# Exploring antibody replacements against a bacterial FeoA-like protein

The target is a bacterial ferrous iron transporter FeoA-like domain-containing protein: MSGYQNKKMRLSQLKVGSKGIVKEFTDLEMSIKLMEMGCLPGEEVKVERIAPMGDPIAINVAGYQLSLRMREASTIILL

The starting antibody Fv, numbered sequentially along each chain, is: VH: QITLKESGPTLVKPTQTLTLTCTFSGFSLEEPIVSDSWIRQPPGKALEWLALINDEDEKFNNPSLKSRLTVTKDTSKNQVVLTMTNMDPVDTATYYCARWTNRTKTSYWGQGTLVTVSS VL: DIQMTQSPSSLSTSVGDRVTITCRASQGINSYVAWYQQKPGKAPKLLIYEASISQSGVASRFSGSGSGTDFTFTISSLQPEDVATYFCQQYGEDDVTFGQGTKLEIK

Predicted structure:
């Protein structure tokens, strides 16, 4: 059971090679786009690489690769 | 306000190794998601990116220069160092360091240092 | 690696004219293009990032557009202080590459 929620991990905070589970989103309109791309609550995401300038980031979700801006990744909260 | 300053030799002989240091001063040491680059520009010619190191020590080198380039950082001294081996007269250029801060979408450049490679 | 083909290589025009510079990427890079201004003897200055977003403090006459492979930089009304060399830069993949530059002069 998740307890006290003062610190929330966001996808933008994962290091290359790390995994997380999508919990929820901070932005309603962005969440529609992200879910259409396959970033659904409960899905495992892995950060595969970060481009040299910090954008885009490449993630693996449901077996395929997506490119996100860092701002988009920052709206995804992980378990 | 952050400032960057390139330092190192201005004259290098062919085959020698060039070591340049970029020293950062001013703002925030723990800025997340930063990318530090070395870029060169031969006199009157285009910019050429050389190497980059990010805040997680991931390194990227221009593939056309193969393994001639090493980039490292020393957080305790606020420095990023470029080492370039086997210098040749065609490597004569102004060498810049630059920082990209992804959070604020801001680019900072040093003033550059001219490195001449000749006998 | 990704090549950026920038044109024209030089351009001479009059104060008040509209200036257009283009870059074409050898493969799709979404909107990960920046435009820089470089005056003689100076380091480059970032004007536009992410194809169309102006850096803070950049005059409104500078703009960018494009996505995919084709990108355009525009000066809506050329001013004397805009004499410089302009470079595009891609940063959408594992390497960073610059265009060859466009030298802009006043007639």
């Amino acid at each position: 059971m998740s307890g006290y929620q003062n610190k929330k991990m966001r996808l933008s905070q994962l290091k290359v090679g790390s995994k997380g589970i999508v919990k929820e989103f901070t932005d309603l309109e962005m969440s529609i786009k992200l879910m259409e791309m396959g970033c659904l609550p409960g899905e495992e995401v892995k950060v595969e690489r970060i481009a040299p300038m910090g954008d885009p980031i490449a993630i693996n979700v449901a077996g395929y690769q997506l490119s996100l801006r860092m701002r988009e990744a920052s709206t995804i909260i992980l378990l | 306000q952050i400032t960057l300053k390139e330092s190192g030799p201005t004259l290098v002989k062919p085959t020698q190794t060039l070591t340049l240091t970029c020293t950062f001063s001013g703002f925030s040491l723990e800025e997340p998601i930063v990318s530090d680059s070395w870029i060169r520009q031969p006199p009157g010619k285009a910019l050429e990116w050389l190497a980059l190191i990010n805040d997680e020590d991931e390194k990227f080198n221009n593939p056309s220069l193969k393994s001639r380039l090493t980039v490292t950082k020393d957080t305790s001294k606020n420095q990023v160092v470029l080492t370039m081996t086997n210098m040749d007269p065609v490597d004569t250029a102004t060498y810049y360091c630059a920082r990209w801060t992804n959070r604020t979408k801001t680019s900072y450049w040093g003033q550059g240092t001219l490195v001449t490679v000749s006998s | 690696d990704i090549q950026m083909t920038q044109s024209p290589s030089s351009l001479s025009t009059s104060v008040g004219d509209r200036v257009t510079i283009t870059c074409r990427a050898s493969q799709g890079i979404n909107s990960y293009v920046a435009w820089y201004q470089q005056k003689p003897g100076k380091a480059p200055k970032l004007l536009i990032y992410e194809a169309s977003i102006s850096q803070s403090g950049v005059a409104s006459r500078f703009s960018g557009s494009g996505s995919g492979t084709d990108f355009t930089f525009t000066i809506s009304s050329l001013q004397p202080e805009d004499v410089a060399t302009y470079f595009c830069q891609q940063y959408g993949e594992d390497d960073v590459t610059f265009g060859q530059g466009t030298k802009l002069e006043i007639k």

Every structure described here, and every gain or loss in binding, is a computed estimate rather than a measurement.

## Heavy I33R, heavy N102V and light G92F

What happens when heavy I33R in CDR-H1, heavy N102V in CDR-H3 and light G92F in CDR-L3 enter the starting antibody together? Predicted binding is weaker.

Neither antibody can be placed reliably on the target, so no contacts explain the result, and the effect of the new charge cannot be separated from that of the new hydrophobic side chains. The starting sequence remains the working design.

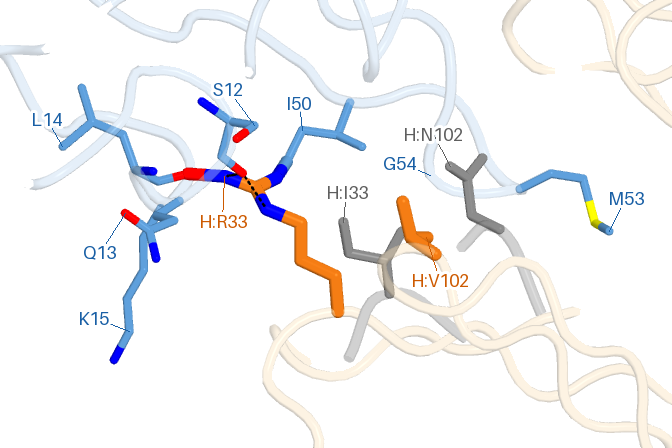
Heavy I33R and N102V are shown with target residues including K15, I50 and M53, with old side chains in gray, new ones in orange and the target's residues in blue. Throughout, dashed lines are the polar contacts of just the one model drawn; some don't hold up in repeat predictions, and the text doesn't count them.

## Heavy W100M, heavy N102V and light E93Y

What if heavy N102V comes instead with heavy W100M, also in CDR-H3, and light E93Y in CDR-L3? Predicted affinity increases, and this mutant becomes the working design.

Where the placement was uncertain, there is now a defined interface. Heavy M100 rests against target M53, and heavy V102 against target G54 and M70, while light Y93 only grazes target R49, A51 and P52. Methionine and valine plausibly suit the nonpolar patch formed by the target's methionines, but the gain belongs to the three replacements as a set.

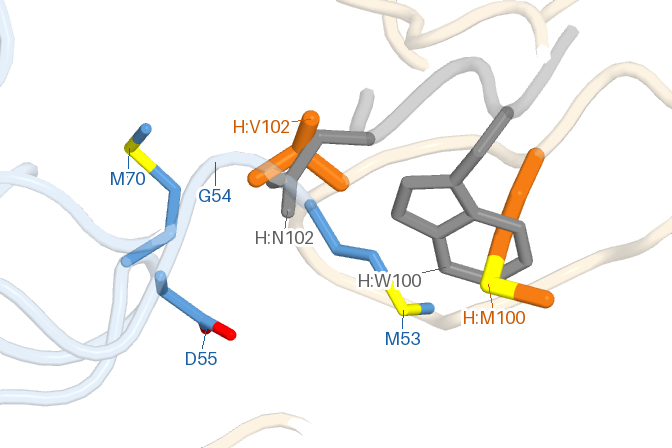
Heavy W100M and N102V are shown with target M53, G54, D55 and M70.

## Heavy R103E

How does CDR-H3 respond to the charge reversal heavy R103E? The modelled interaction gets much weaker.

Heavy R103 lies against M70 and R71 in a target helix, whereas the glutamate mutant has no dependable placement at all. An acid near target R71 might look attractive on paper, but glutamate is shorter than arginine and may be unable to supply the same contact surface. The working design keeps heavy R103.

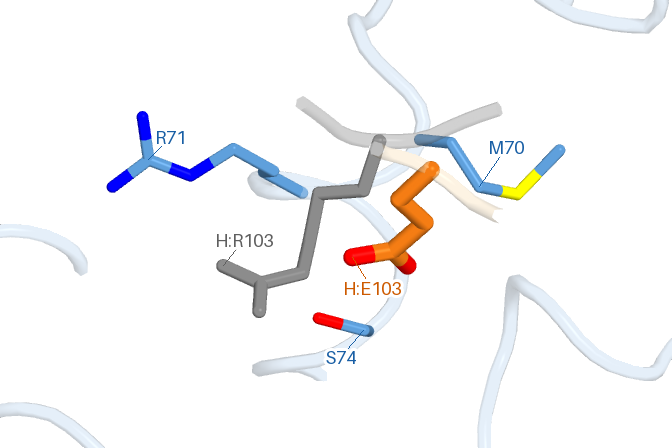
Heavy R103E is shown with target M70, R71 and S74.

## Light G92Y

What does light G92Y do by putting a ring where CDR-L3 has no side chain? The mutant is expected to be a stronger binder, and it is carried forward.

The glycine makes only glancing contact with target R49, A51 and P56. Tyrosine settles against target P56 and forms a backbone hydrogen bond to target R49, although light Y32 loses its hydrogen bond to target S67. Aromatic rings often pair well with proline, and here the new contacts appear to outweigh the lost one.

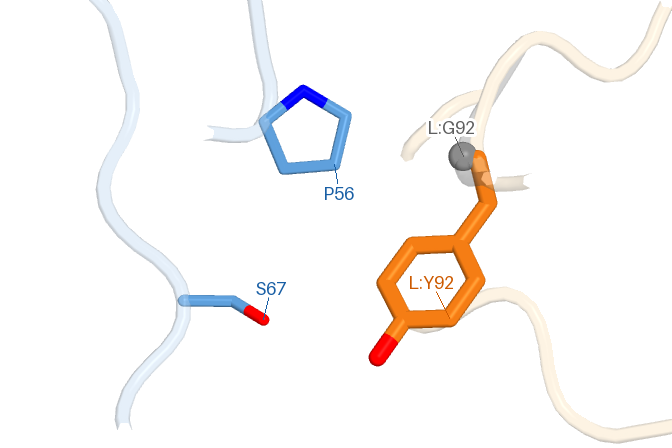
Light G92Y is shown with target P56 and S67.

## Light Y93G

And what of the opposite exchange next door, light Y93G? Predicted binding is stronger, so glycine joins the working design.

Despite its size, the tyrosine only brushes target R49 and P52. Glycine makes similarly faint contact with these and with target A51, while light Y32 gains a contact with target D55. Removing a little-used ring may let the neighbouring loops sit more comfortably on the target.

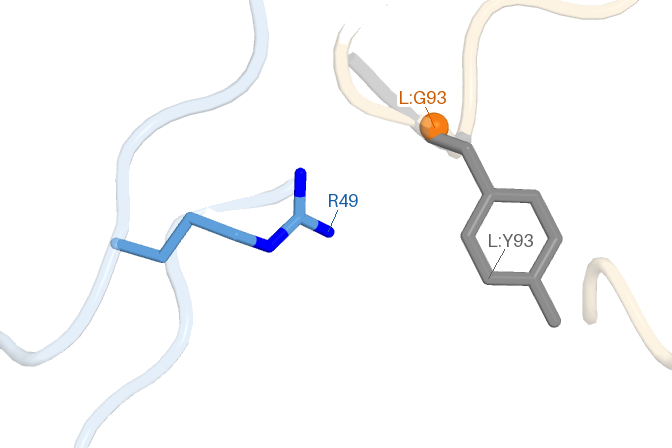
Light Y93G is shown with target R49.

## Light Y92L

Does it matter whether light position 92 is aromatic or, as in light Y92L, aliphatic? With leucine, predicted affinity decreases.

Leucine preserves both the backbone hydrogen bond to target R49 and the contact with target P56, so its own partners do not explain the drop. Nearby, however, light Y32 loses contact with target D55. The flat ring may support the surrounding arrangement better than a branched side chain does. Light Y92 stays.

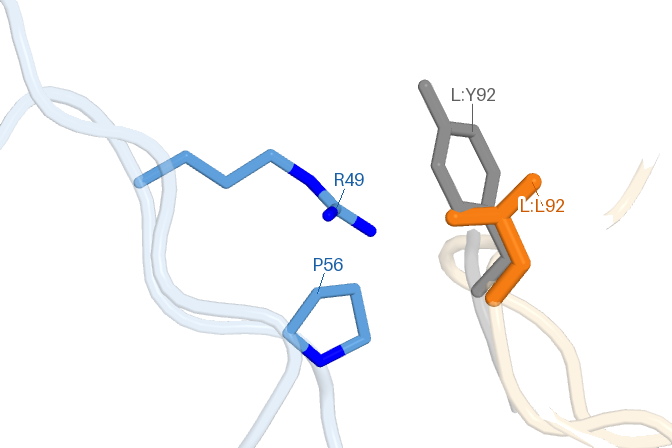
Light Y92L is shown with target R49 and P56.

## Light Y32M

What follows when light Y32M exchanges a CDR-L1 ring for a flexible side chain? Predicted affinity decreases sharply, and the tyrosine is retained.

Methionine meets the same target residues as tyrosine: D55, P56 and R69. Elsewhere, heavy R103 loses its contact with target R71. Light E50 also ceases to sit near the like charge of target D55, but any relief is evidently too small to compensate. A rigid ring may hold the interface in a way that methionine cannot, even with the same neighbours.

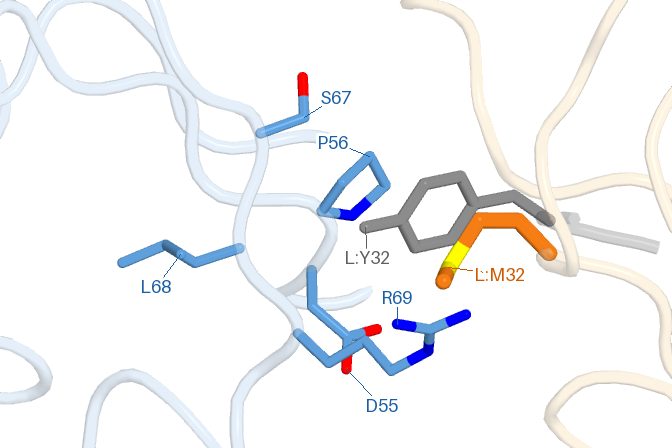
Light Y32M is shown with target D55, P56, S67, L68 and R69.

## Light S31W

How does a much larger side chain fare at the adjacent CDR-L1 position, with light S31W? This mutant is expected to be a far weaker binder.

The serine forms a hydrogen bond to target R69. With tryptophan, the antibody no longer finds a reliable position on the target. The likely trouble is losing a small hydroxyl partner for the arginine while adding more bulk than the site can hold. The working design is unchanged.

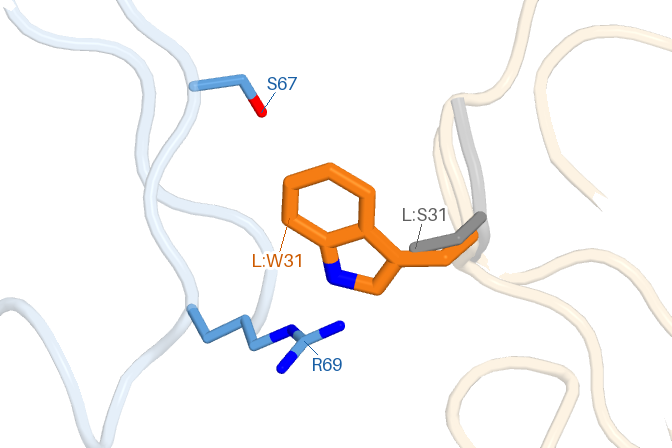
Light S31W is shown with target S67 and R69.

## Light Y92V

Back in CDR-L3, what does the compact side chain of light Y92V bring? Predicted binding is much weaker.

Tyrosine's backbone hydrogen bond to target R49 and its contact with target P56 disappear, and valine finds no lasting partner. The antibody shifts, with heavy V102 and K105 parting from target M53 and light Y32 from target D55. Valine is shorter than leucine and branches next to the backbone, which may explain why it loses contacts that leucine keeps. Tyrosine again stays.

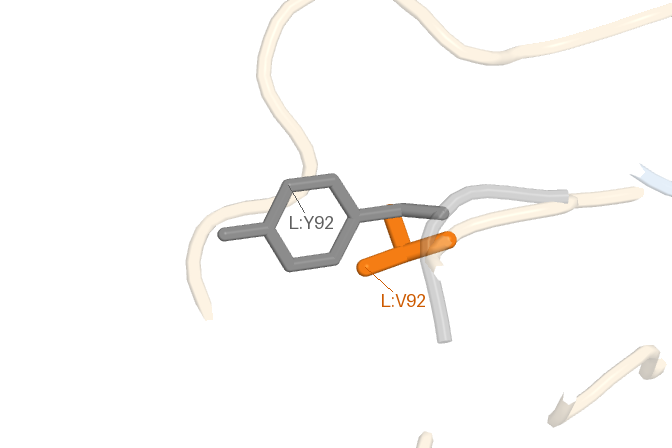
Light Y92V is shown with the old binder laid onto the new pose and no target residue near enough to draw.

## Light S31T, Y32F, Y92F and D95S

What is the combined effect of light S31T and Y32F in CDR-L1 with light Y92F and D95S in CDR-L3? The modelled interaction gets stronger, and all four replacements enter the working design.

Each new residue inherits its predecessor's contacts. Light T31 hydrogen-bonds to target R69, and light F32 lies against target D55, P56 and R69. Light F92 keeps the backbone hydrogen bond to target R49 and the contact with target P56, while light S95 just skims target P52.

These contacts do not explain the gain, and no single replacement can claim it. They do suggest that, in this combination, the rings can do their work without the tyrosine hydroxyls.

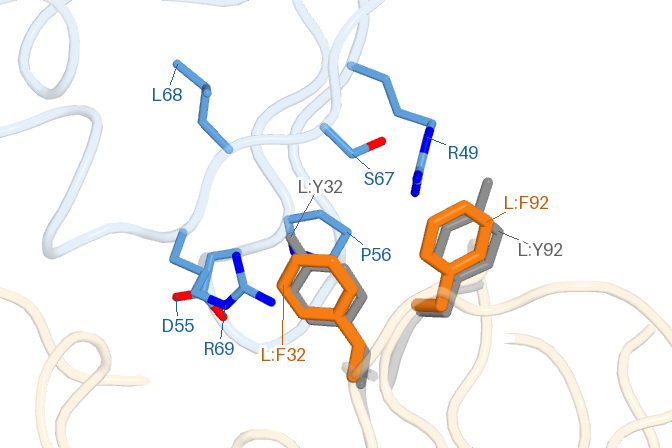
Light Y32F and Y92F are shown with target residues including R49, D55, P56 and R69.

## Light Q89N

Does shortening a CDR-L3 amide by one carbon, in light Q89N, make a difference? Predicted affinity decreases, so glutamine is kept.

Glutamine only just reaches target M53, and asparagine has no persistent target contact. Heavy K105 also loses its contact with target M53. Light Q89 may therefore help shape the surroundings of that methionine, despite touching it so lightly.

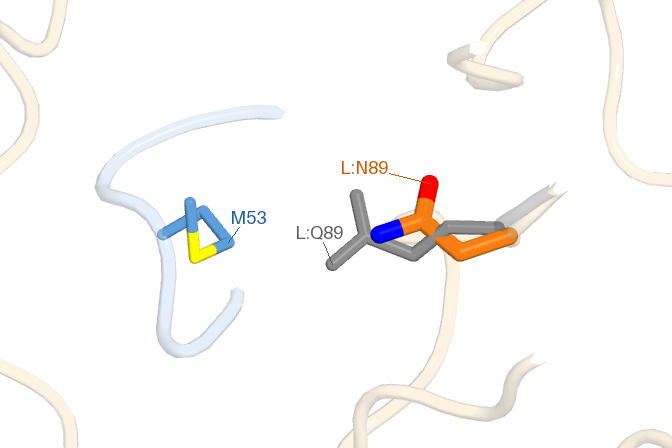
Light Q89N is shown with target M53.

## Light F32H

What about a different kind of ring in CDR-L1, with light F32H? The modelled interaction gets far weaker.

Phenylalanine sits against target D55, P56 and R69, but histidine maintains no contact and the antibody moves. Target R69 loses both its hydrogen bond with light T31 and its salt bridge with light E50, and heavy K105 leaves target M53. Taken with the methionine mutant, this suggests a need for a six-membered, largely nonpolar ring that the smaller, more polar histidine cannot meet. Light F32 remains.

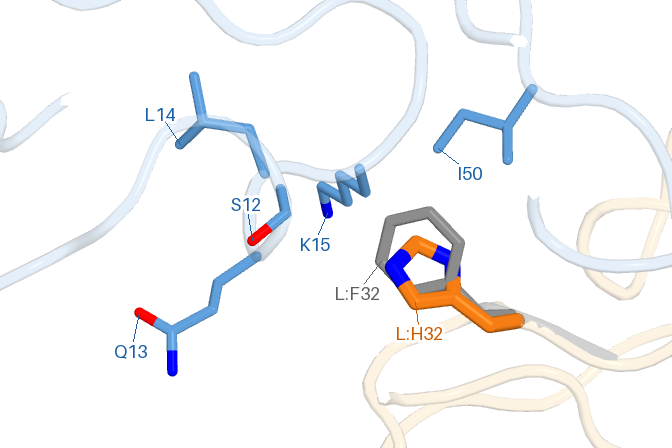
Light F32H is shown with the old binder laid onto the new pose, beside target S12, Q13, L14, K15 and I50.

## Heavy S35I, light F92K and light G93M

Where does heavy S35I in CDR-H1 lead when joined by light F92K and G93M in CDR-L3? Predicted binding is far weaker, and none of these replacements is kept.

Heavy S35 merely brushes target P52 and M53, whereas isoleucine fits against M53. Light M93 likewise makes fuller contact than glycine, meeting target R49, A51 and P56. Light K92, however, gives up the backbone hydrogen bond to target R49 and only grazes target A51 and P56. Losing the ring and filling the space beside it are both plausible costs, but this mutant cannot separate them from the heavy-chain replacement.

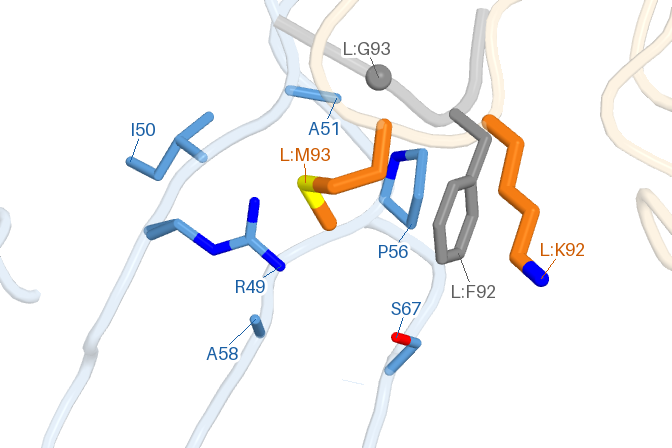
Light F92K and G93M are shown with target residues including R49, A51 and P56.

## Light G93W

What happens when light position 93 is enlarged on its own, with light G93W? Predicted affinity decreases steeply.

In place of glycine's faint contacts, tryptophan spreads across target R49, I50, A51, P56, I57 and A58, and heavy E56 gains a contact with target K15. Yet heavy R103 loses target R71, and heavy K105 loses target M53. The bulky ring seems to buy local contact at the expense of CDR-H3's fit, so touching more of the target is no guarantee of a gain. The working design keeps glycine.

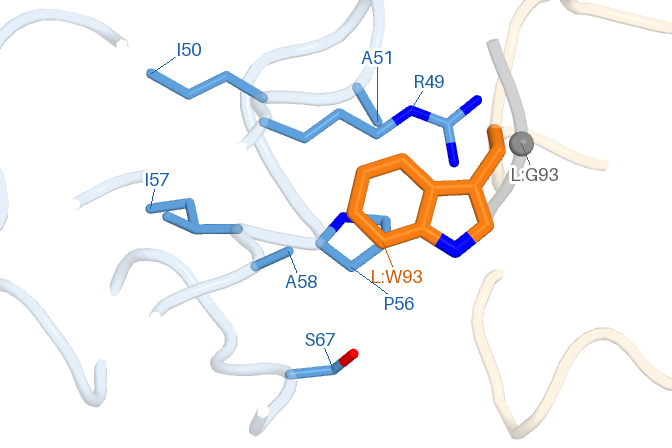
Light G93W is shown with target residues including R49, I50, A51, P56, I57 and A58.

## Light D94L

How does trading a CDR-L3 acid for a hydrophobic side chain, light D94L, play out? The mutant is expected to be a much weaker binder.

Aspartate forms a salt bridge with target R49. Leucine still lies against that arginine but cannot complement its charge. Heavy V102 also loses target G54 and M70, and heavy R103 loses target R71, suggesting that the salt bridge helps orient the whole antibody. Light D94 is retained.

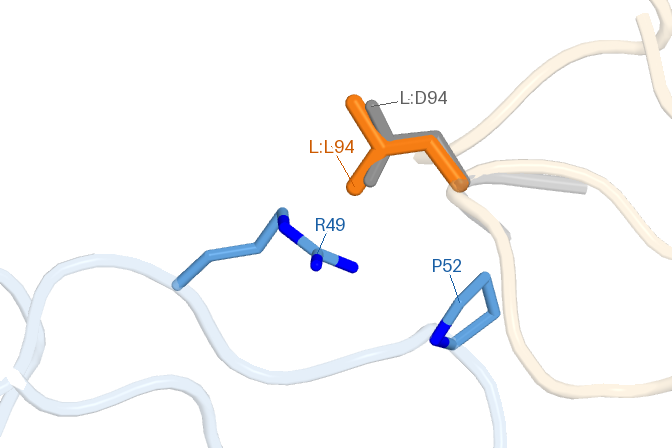
Light D94L is shown with target R49 and P52.

## The resulting design and what the target wants

The best design overall carries heavy W100M and N102V with light S31T, Y32F, G92F, E93G and D95S. Its predicted binding is far stronger than that of the starting antibody, and its interface is modelled with confidence.

Its sequence is: VH: QITLKESGPTLVKPTQTLTLTCTFSGFSLEEPIVSDSWIRQPPGKALEWLALINDEDEKFNNPSLKSRLTVTKDTSKNQVVLTMTNMDPVDTATYYCARMTVRTKTSYWGQGTLVTVSS VL: DIQMTQSPSSLSTSVGDRVTITCRASQGINTFVAWYQQKPGKAPKLLIYEASISQSGVASRFSGSGSGTDFTFTISSLQPEDVATYFCQQYFGDSVTFGQGTKLEIK

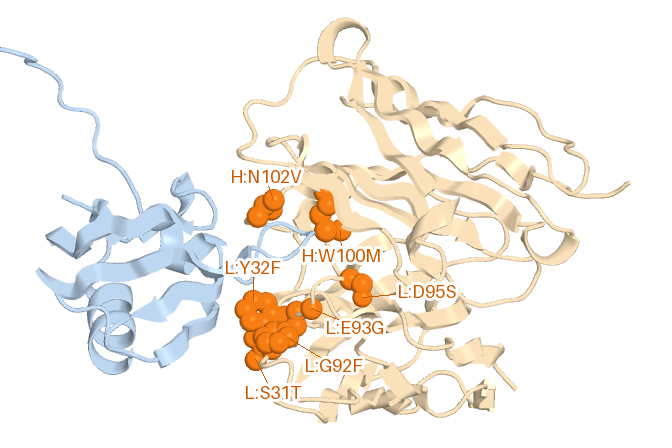
The whole final complex is shown with the target in pale blue, the binder in pale orange and the side chains that differ from the start as orange spheres.

The predictions favor a largely nonpolar surround for the target loop from P52 to P56. Target M53 is central, met by heavy L52, M100, V102 and K105 and by light Y91 and V96, while heavy L52 and F60 cover target P52. Against target P56, they favor phenylalanine or tyrosine at light positions 32 and 92.

Around this core, they favor matched polar partners. Light D94 forms a salt bridge with target R49, light E50 with target R69 and R71, and heavy K105 with target D55. Light N30 and a small hydroxyl side chain at light position 31 hydrogen-bond to target R69. Reach also appears to matter, with heavy R103 lying along target M70 and R71 and light Q89 preferred to the shorter asparagine.

The predictions argue against bulk at light positions 31 and 93, aliphatic substitutes for either light-chain ring at target P56, histidine at light position 32, an acid at heavy position 103 and a hydrophobic substitute for light D94. Above all, they favor side chains that let the light-chain loops and CDR-H3 stay seated on the target together.